# Variants of a minibinder against ribosomal protein mL38

The starting design is an 80-residue minibinder modelled on large ribosomal subunit protein mL38.

Starting binder: GFHMGAISINPKAQQGEMELDPKARWLINRMIMAMAKDAKSEEEFDRVARRTLRELGFTDEEIDEEMPGALEFYRRELAR

Target: MRVTAPLLSPHQAAQAPEVTYEADEGSLWTLLLTNLDGHLLEPDAEYVHWLVTNIPGNRVTEGQETCPYLPPFPARGSGFHRFAFLLFKQDKRIDFSGDTRPSPCYQLAQRTFHTFDFYKKHQDAMTPAGLAFFQCRWDDSVTRVFHQLLDMREPVFEFVRPPPYHPKQKRFPHRQPLRYLDRYRDSHEPTYGIY

Computed backbone of the complex, before any changes:
């Protein structure tokens, strides 16, 4: 089944987005951002991109940053990745020490995540309260994330080679001899002479 | 009750098709249960669940496909 969701570039999501929701005074919240599709090693695993816990009311910046924000890095040629924001309402303050990642967190193994296991661990003390998806595909900012933040080679998935530089010559292969035909060719035309 | 959280990430963002696999559906079903936890009847649960799915952008046909699983889950929770 297919639905509609926003398309965002990695450049547009380079910084943590502003998140709003309705919250009673004194309530506590957990905000999670996860990539459902992008795990390089385990097809059933996710990467956690942001986890903020024990958020007082709607003030996300005052929460505990249990996993620091990492910009999206959908690998070139891997298509659109589904990113999910999940919001949980907490019944009480929770100890998230078992979910804590280093700050900074730039080793991808440390971002391996399973949202199902995370919720199951804390489900007695929190309830899902919000969900939003966006889709993100490669742009050139991803190269910088791999090289400058993650300090690793950028994976590139298989792509179809472009057509040969010299496409098939036309049935009247030289409208003019090659020595002077190239002066009269459209700049977008293939660069073979007789075709 | 709960309202669906609105996460504004770029109000001018273009829209595209997204695949819903079992992982994404599990997340949605758990949210439906949370949104309808105060429902006092199956009819009230059905209304809240359908509203929630429409707010997520589901068509009426897609909602009809998802509702049997959500109702079965609701009935199990009531029997506890």
């Amino acid at each position: 089944m297919r639905v509609t969701a926003p398309l965002l570039s990695p450049h547009q999501a380079a910084q943590a987005p502003e998140v709003t929701y309705e919250a009673d005074e004194g309530s506590l919240w957990t905000l999670l951002l996860t990539n459902l599709d992008g795990h390089l090693l385990e097809p059933d695993a996710e990467y956690v991109h942001w986890l903020v816990t024990n958020i007082p009311g709607n003030r996300v910046t005052e929460g505990q940053e249990t996993c620091p924000y990492l910009p999206p890095f959908p690998a070139r040629g891997s298509g659109f990745h589904r990113f999910a924001f999940l919001l949980f309402k907490q019944d009480k303050r929770i100890d998230f020490s078992g979910d804590t990642r280093p700050s900074p967190c730039y080793q991808l193994a440390q971002r391996t995540f399973h949202t199902f296991d995370f919720y199951k661990k804390h489900q007695d003390a929190m309830t899902p309260a919000g969900l939003a998806f966006f889709q993100c595909r490669w742009d050139d900012s991803v190269t910088r994330v791999f090289h400058q933040l993650l300090d690793m080679r950028e994976p590139v998935f298989e792509f179809v080679r472009p057509p040969p530089y010299h496409p098939k010559q036309k049935r009247f292969p030289h409208r003019q001899p090659l020595r002077y035909l190239d002066r009269y060719r459209d700049s977008h035309e293939p660069t073979y002479g007789i075709y | 009750g709960f309202h669906m959280g609105a996460i504004s990430i770029n109000p001018k963002a273009q829209q595209g098709e997204m695949e819903l696999d079992p992982k994404a559906r599990w997340l949605i079903n758990r949210m439906i249960m949370a949104m309808a936890k105060d429902a006092k009847s199956e009819e009230e649960f059905d209304r809240v669940a359908r509203r929630t799915l429409r707010e997520l952008g589901f068509t009426d046909e897609e909602i009809d496909e998802e509702m049997p699983g959500a109702l079965e889950f609701y009935r199990r929770e009531l029997a506890r």

Binder residues 14–20 pair, backbone to backbone, with target residues 1–7. The binder's first helix lays W26, L27, M31 and A34 across a surface that includes target F116 and P128–L131, while binder I7 and I9 meet target F85.

All structures and binding outcomes here come from computation, and none has been measured. Each mutant is built on and compared with the template, the best design so far.

## 1. G16->A + M18->L

In the pairing strand, G16 hydrogen-bonds to the backbone of target A5, and M18 nestles among target V3, A5, R82, F133 and Q135. Is G16->A + M18->L expected to enhance or reduce affinity?

It is expected to reduce it. No reliable pose emerges, so contacts cannot explain the drop or assign it to either change.

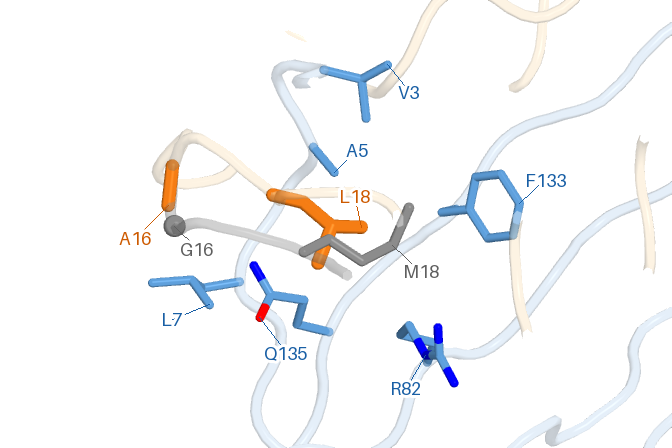
G16->A + M18->L near target V3, A5 and F133, with old side chains gray, new ones orange and target residues blue. In every panel, a dashed line is a polar contact in that particular model; a bond that most other predictions lack is treated as absent in the text.

## 2. Q15->G + L20->I

Strand residue Q15 rests on target T4 and P6, and L20, in the following loop, on target M1 and V3. Is binding enhanced by Q15->G + L20->I?

No, predicted binding is essentially unaltered. I20 keeps leucine's contacts, as suits a similar aliphatic side chain, while G15 only grazes the target. The binder shifts, and new contacts from its F2 may offset those lost at target F85 and L7.

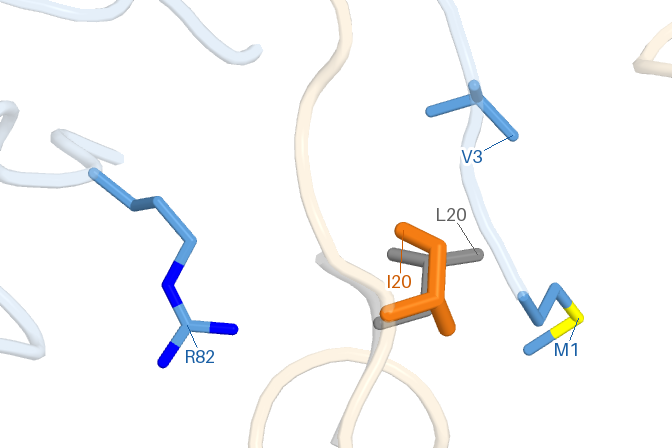
L20->I beside target M1, V3 and R82.

## 3. Q14->M + L20->F

At opposite ends of the pairing segment, Q14 bonds to and leans on target L7, and L20 does likewise with target M1. Does Q14->M + L20->F leave binding intact?

No, it is predicted to impair binding, and the binder's placement becomes uncertain. A ring may be too bulky at position 20, though the methionine could also contribute.

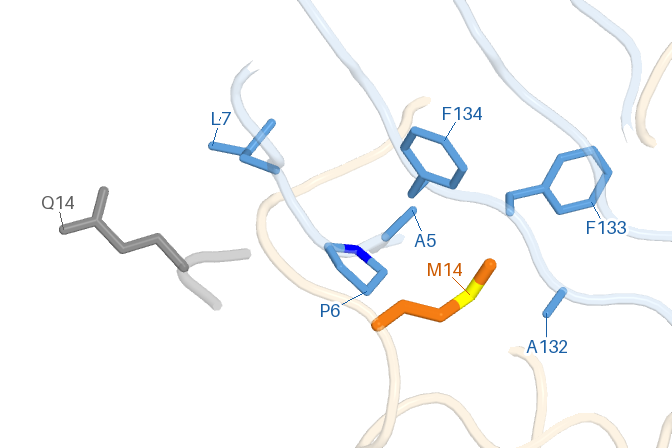
Q14->M, laid onto the template's pose, near target P6, L7 and F134.

## 4. E17->S + R30->K

Strand residue E17 lies against target R2, while R30, in the first helix, just brushes target P128. Does E17->S + R30->K make the binder less effective?

Yes, it is modelled as less effective, with no dependable pose. Removing a negative charge beside target R2 might matter, but the two changes cannot be separated.

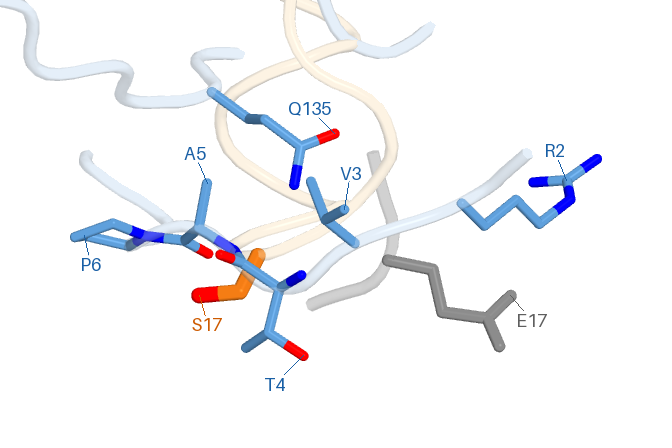
E17->S, laid onto the template's pose, near target R2 and Q135.

## 5. L20->N

Loop residue L20 covers the nonpolar target residues M1 and V3. Can I order L20->N without worrying about losing binding?

No, predicted binding drops, and the complex cannot be modelled with confidence. Asparagine is close to leucine in size, so its polarity is the likely problem.

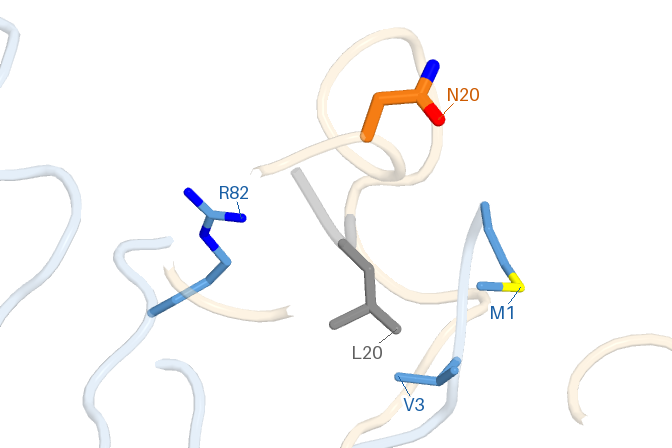
L20->N, laid onto the template's pose, near target M1, V3 and R82.

## 6. P11->W + L56->M

Loop residue P11 has no steady target contact, and L56, in the second helix, scarcely reaches target L131. Does P11->W + L56->M favour or disfavour binding?

It favours predicted binding, and this mutant becomes the template. W11 settles among target L8, A13, P17, Y69, F85 and F134 and hydrogen-bonds to the backbone of target Q12 and Q15. M56 meets target L131, and binder N10 now pairs with target E18. Burying more nonpolar surface probably helps, though neither change can take sole credit.

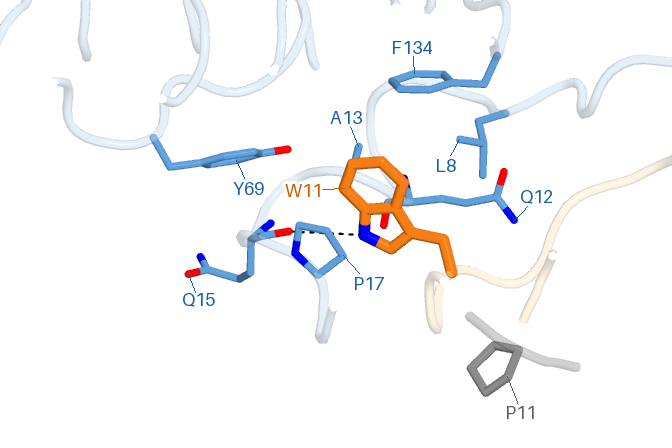
P11->W near target L8, P17, Y69 and F134, with the old binder laid onto the new pose.

## 7. W11->Y + G16->S

W11 fills the pocket around target L8 and P17, and G16 pairs with target A5. Is W11->Y + G16->S expected to raise or lower affinity?

It is expected to do neither, so the template stays. Y11 retains target L8, A13 and P17 and hydrogen-bonds to target Y69, suggesting that a smaller ring suffices. S16 keeps the pairing and touches target L7.

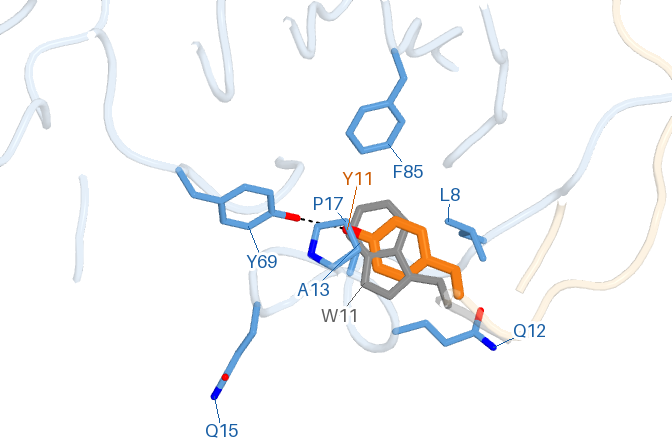
W11->Y among target L8, A13, P17 and Y69.

## 8. A6->E + L20->W

Loop residue A6 skims target T20, Y21 and A129, while L20 sits on target M1 and V3. Is binding enhanced by A6->E + L20->W?

No, predicted binding is greatly diminished, and no trustworthy pose is found. Tryptophan may crowd the end of the paired strands, and the added charge at position 6 could also interfere.

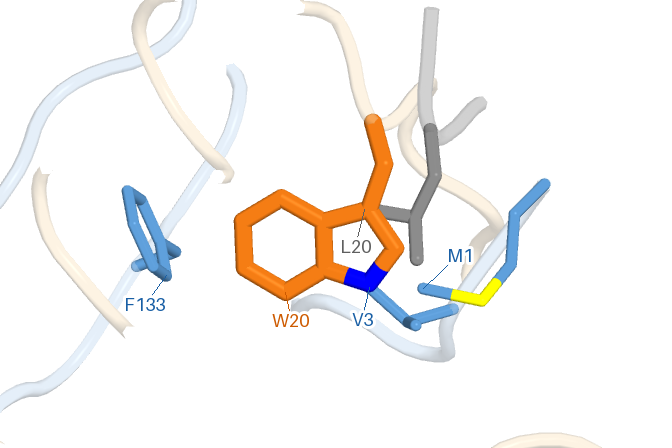
L20->W near target M1, V3 and F133.

## 9. W11->L + R30->P

W11 reaches target Y69, F85 and F134 in its pocket, and helical R30 now rests on target F116. Does W11->L + R30->P leave binding intact?

Yes, computed binding is essentially untouched, and the template stays. L11 holds only target L8 and P17, and P30 meets target Y119. Proline usually strains a helix, but new contacts from binder F2 to target V3, T4 and F133 may compensate.

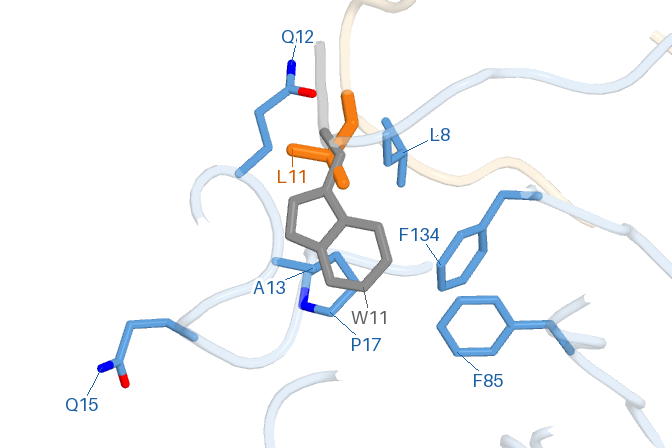
W11->L near target L8, P17, F85 and F134.

## 10. M31->Y

M31, in the first helix, lies across target P128, G130 and L131. Does M31->Y make the binder less effective?

No, it is predicted to be far more effective, and becomes the template. Y31 covers target A129, G130 and L131, while binder L27 gains target L131 and binder M56 gains target F133. A flat ring plausibly suits a strand left exposed by glycine, tightening the packing nearby.

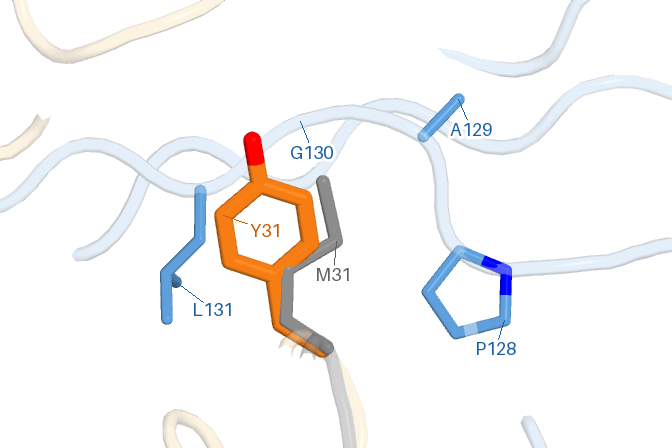
M31->Y over target P128–L131, with the old binder laid onto the new pose.

## 11. E62->V

E62, in the third helix, touches target M1 and V3 and hydrogen-bonds to the backbone of target T4. Can I order E62->V without fear of losing binding?

Yes, binding is expected to hold steady, though the change is not carried forward. Valine keeps the contacts with target M1 and V3, so the hydrogen bond seems dispensable.

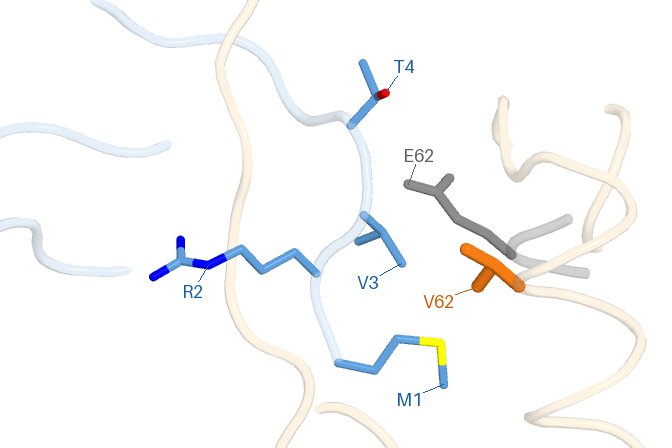
E62->V beside target M1, V3 and T4.

## 12. A13->K + Q15->V

Binder A13, in the loop before the pairing strand, touches target P6, and binder Q15 touches target T4. Does A13->K + Q15->V favour or disfavour binding?

It strongly disfavours modelled binding. V15 still meets target T4, but K13 hardly reaches target P6. Binder W11 loses target Y69 and its hydrogen bond to target Q15. The loop may be disturbed, although these modest losses do not fully explain so large a drop.

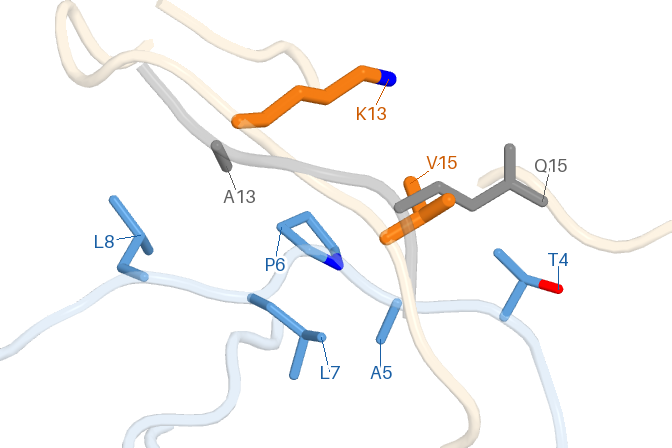
A13->K + Q15->V along target T4, P6 and L7.

## 13. A6->G + E66->Y

A6 lightly brushes target T20, Y21, A129 and G130, while E66, in the third helix, touches target M1. Is A6->G + E66->Y expected to enhance or reduce affinity?

It is expected to enhance it, and both changes enter the template. Y66 and binder R25 lie against target M1, and binder G5 gains a backbone hydrogen bond with target L131. Glycine may let the loop adjust, or the ring may suit methionine better than a carboxylate does.

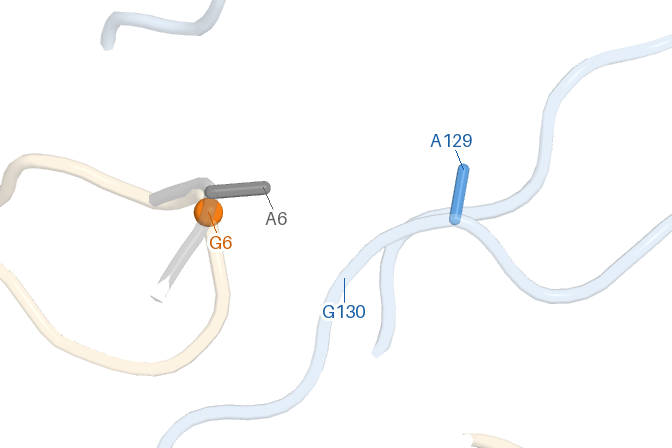
A6->G near target A129 and G130.

## 14. L20->S

In this template, L20 pairs with the backbone of target M1 and leans on target V3. Is binding enhanced by L20->S?

No, computed binding is sharply diminished. S20 keeps the backbone bond but touches target M1 instead of V3, and binder E62 loses its hydrogen bonds to target T4. Serine is probably too small and polar for this patch.

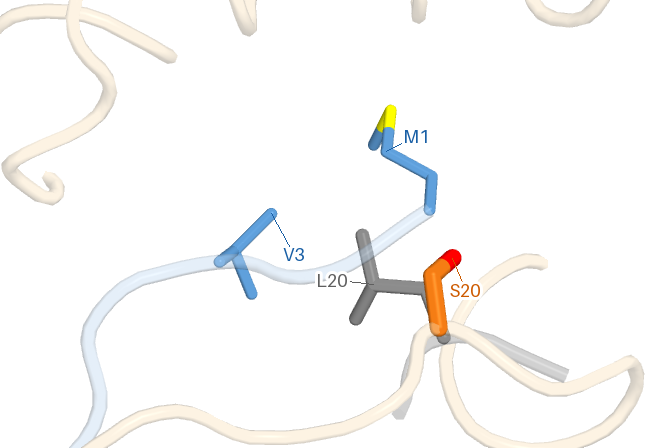
L20->S beside target M1 and V3.

## 15. M18->L + E19->Y

M18 sits among target A5, R82, F133 and Q135, and its strand neighbour E19 forms a salt bridge with target R2. Does M18->L + E19->Y leave binding intact?

Yes, predicted binding is about the same, and the template stays. L18 reproduces methionine's contacts. Y19 lies against target R2, perhaps making up for the salt bridges lost from binder positions 17 and 19.

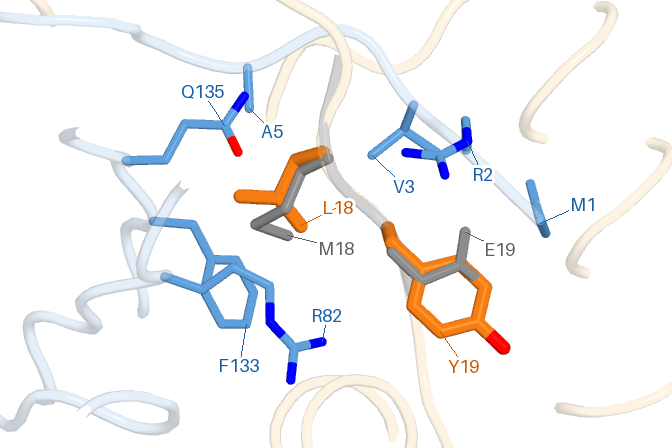
M18->L + E19->Y near target R2, R82 and F133.

## 16. Q15->E

Binder Q15 rests on target T4 across the paired strands. Does Q15->E make the binder less effective?

No, it is modelled as equally effective, and the template stays. Glutamate, similar in shape, keeps that contact, and binder W11 loses one hydrogen bond at no apparent cost.

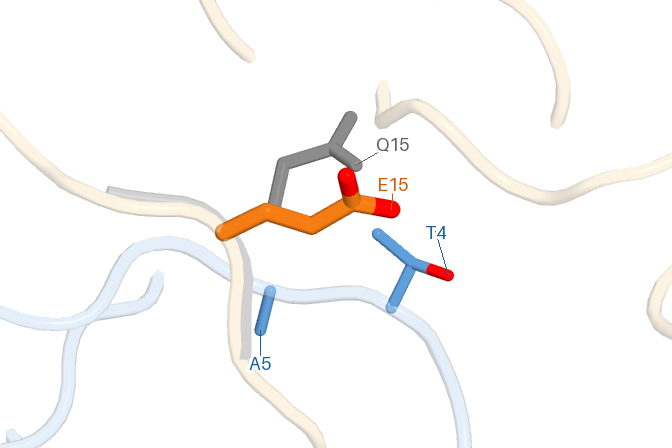
Q15->E beside target T4 and A5.

## What does this target want from a binder?

The best design carries A6->G + P11->W + M31->Y + L56->M + E66->Y and is predicted to bind far better than the start.

Its sequence: GFHMGGISINWKAQQGEMELDPKARWLINRYIMAMAKDAKSEEEFDRVARRTLREMGFTDEEIDEYMPGALEFYRRELAR

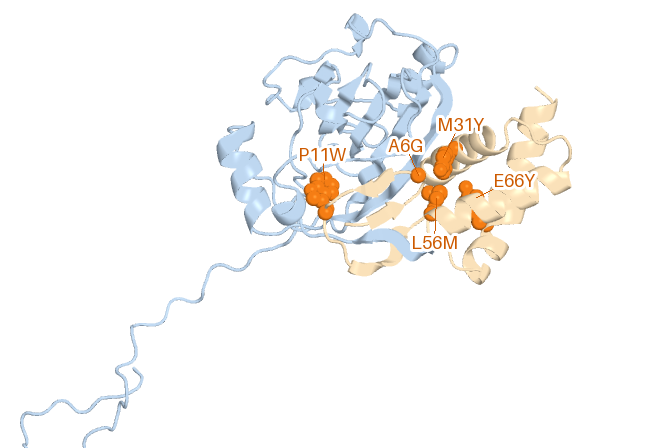
The final complex, with the target pale blue, the binder pale orange and side chains that differ from the start as orange spheres.

The predictions favour a strand paired with the target's first residues, ending in a medium-sized aliphatic side chain at binder position 20. They also favour tyrosine at binder position 31 over target A129–L131, the one gain traced to a single change.

A hydrophobic residue at binder position 11 appears to suit the pocket at target L8 and P17, where tryptophan, tyrosine and leucine variants fare alike. W11 with M56, and G6 with Y66, are supported as pairs. Binder position 18 accepts methionine or, alongside Y19, leucine, and position 62 tolerates valine.

The predictions argue against asparagine or serine at binder position 20. Aromatic rings there, and changes such as A13->K or E17->S, also warrant caution, although that evidence comes only from double mutants.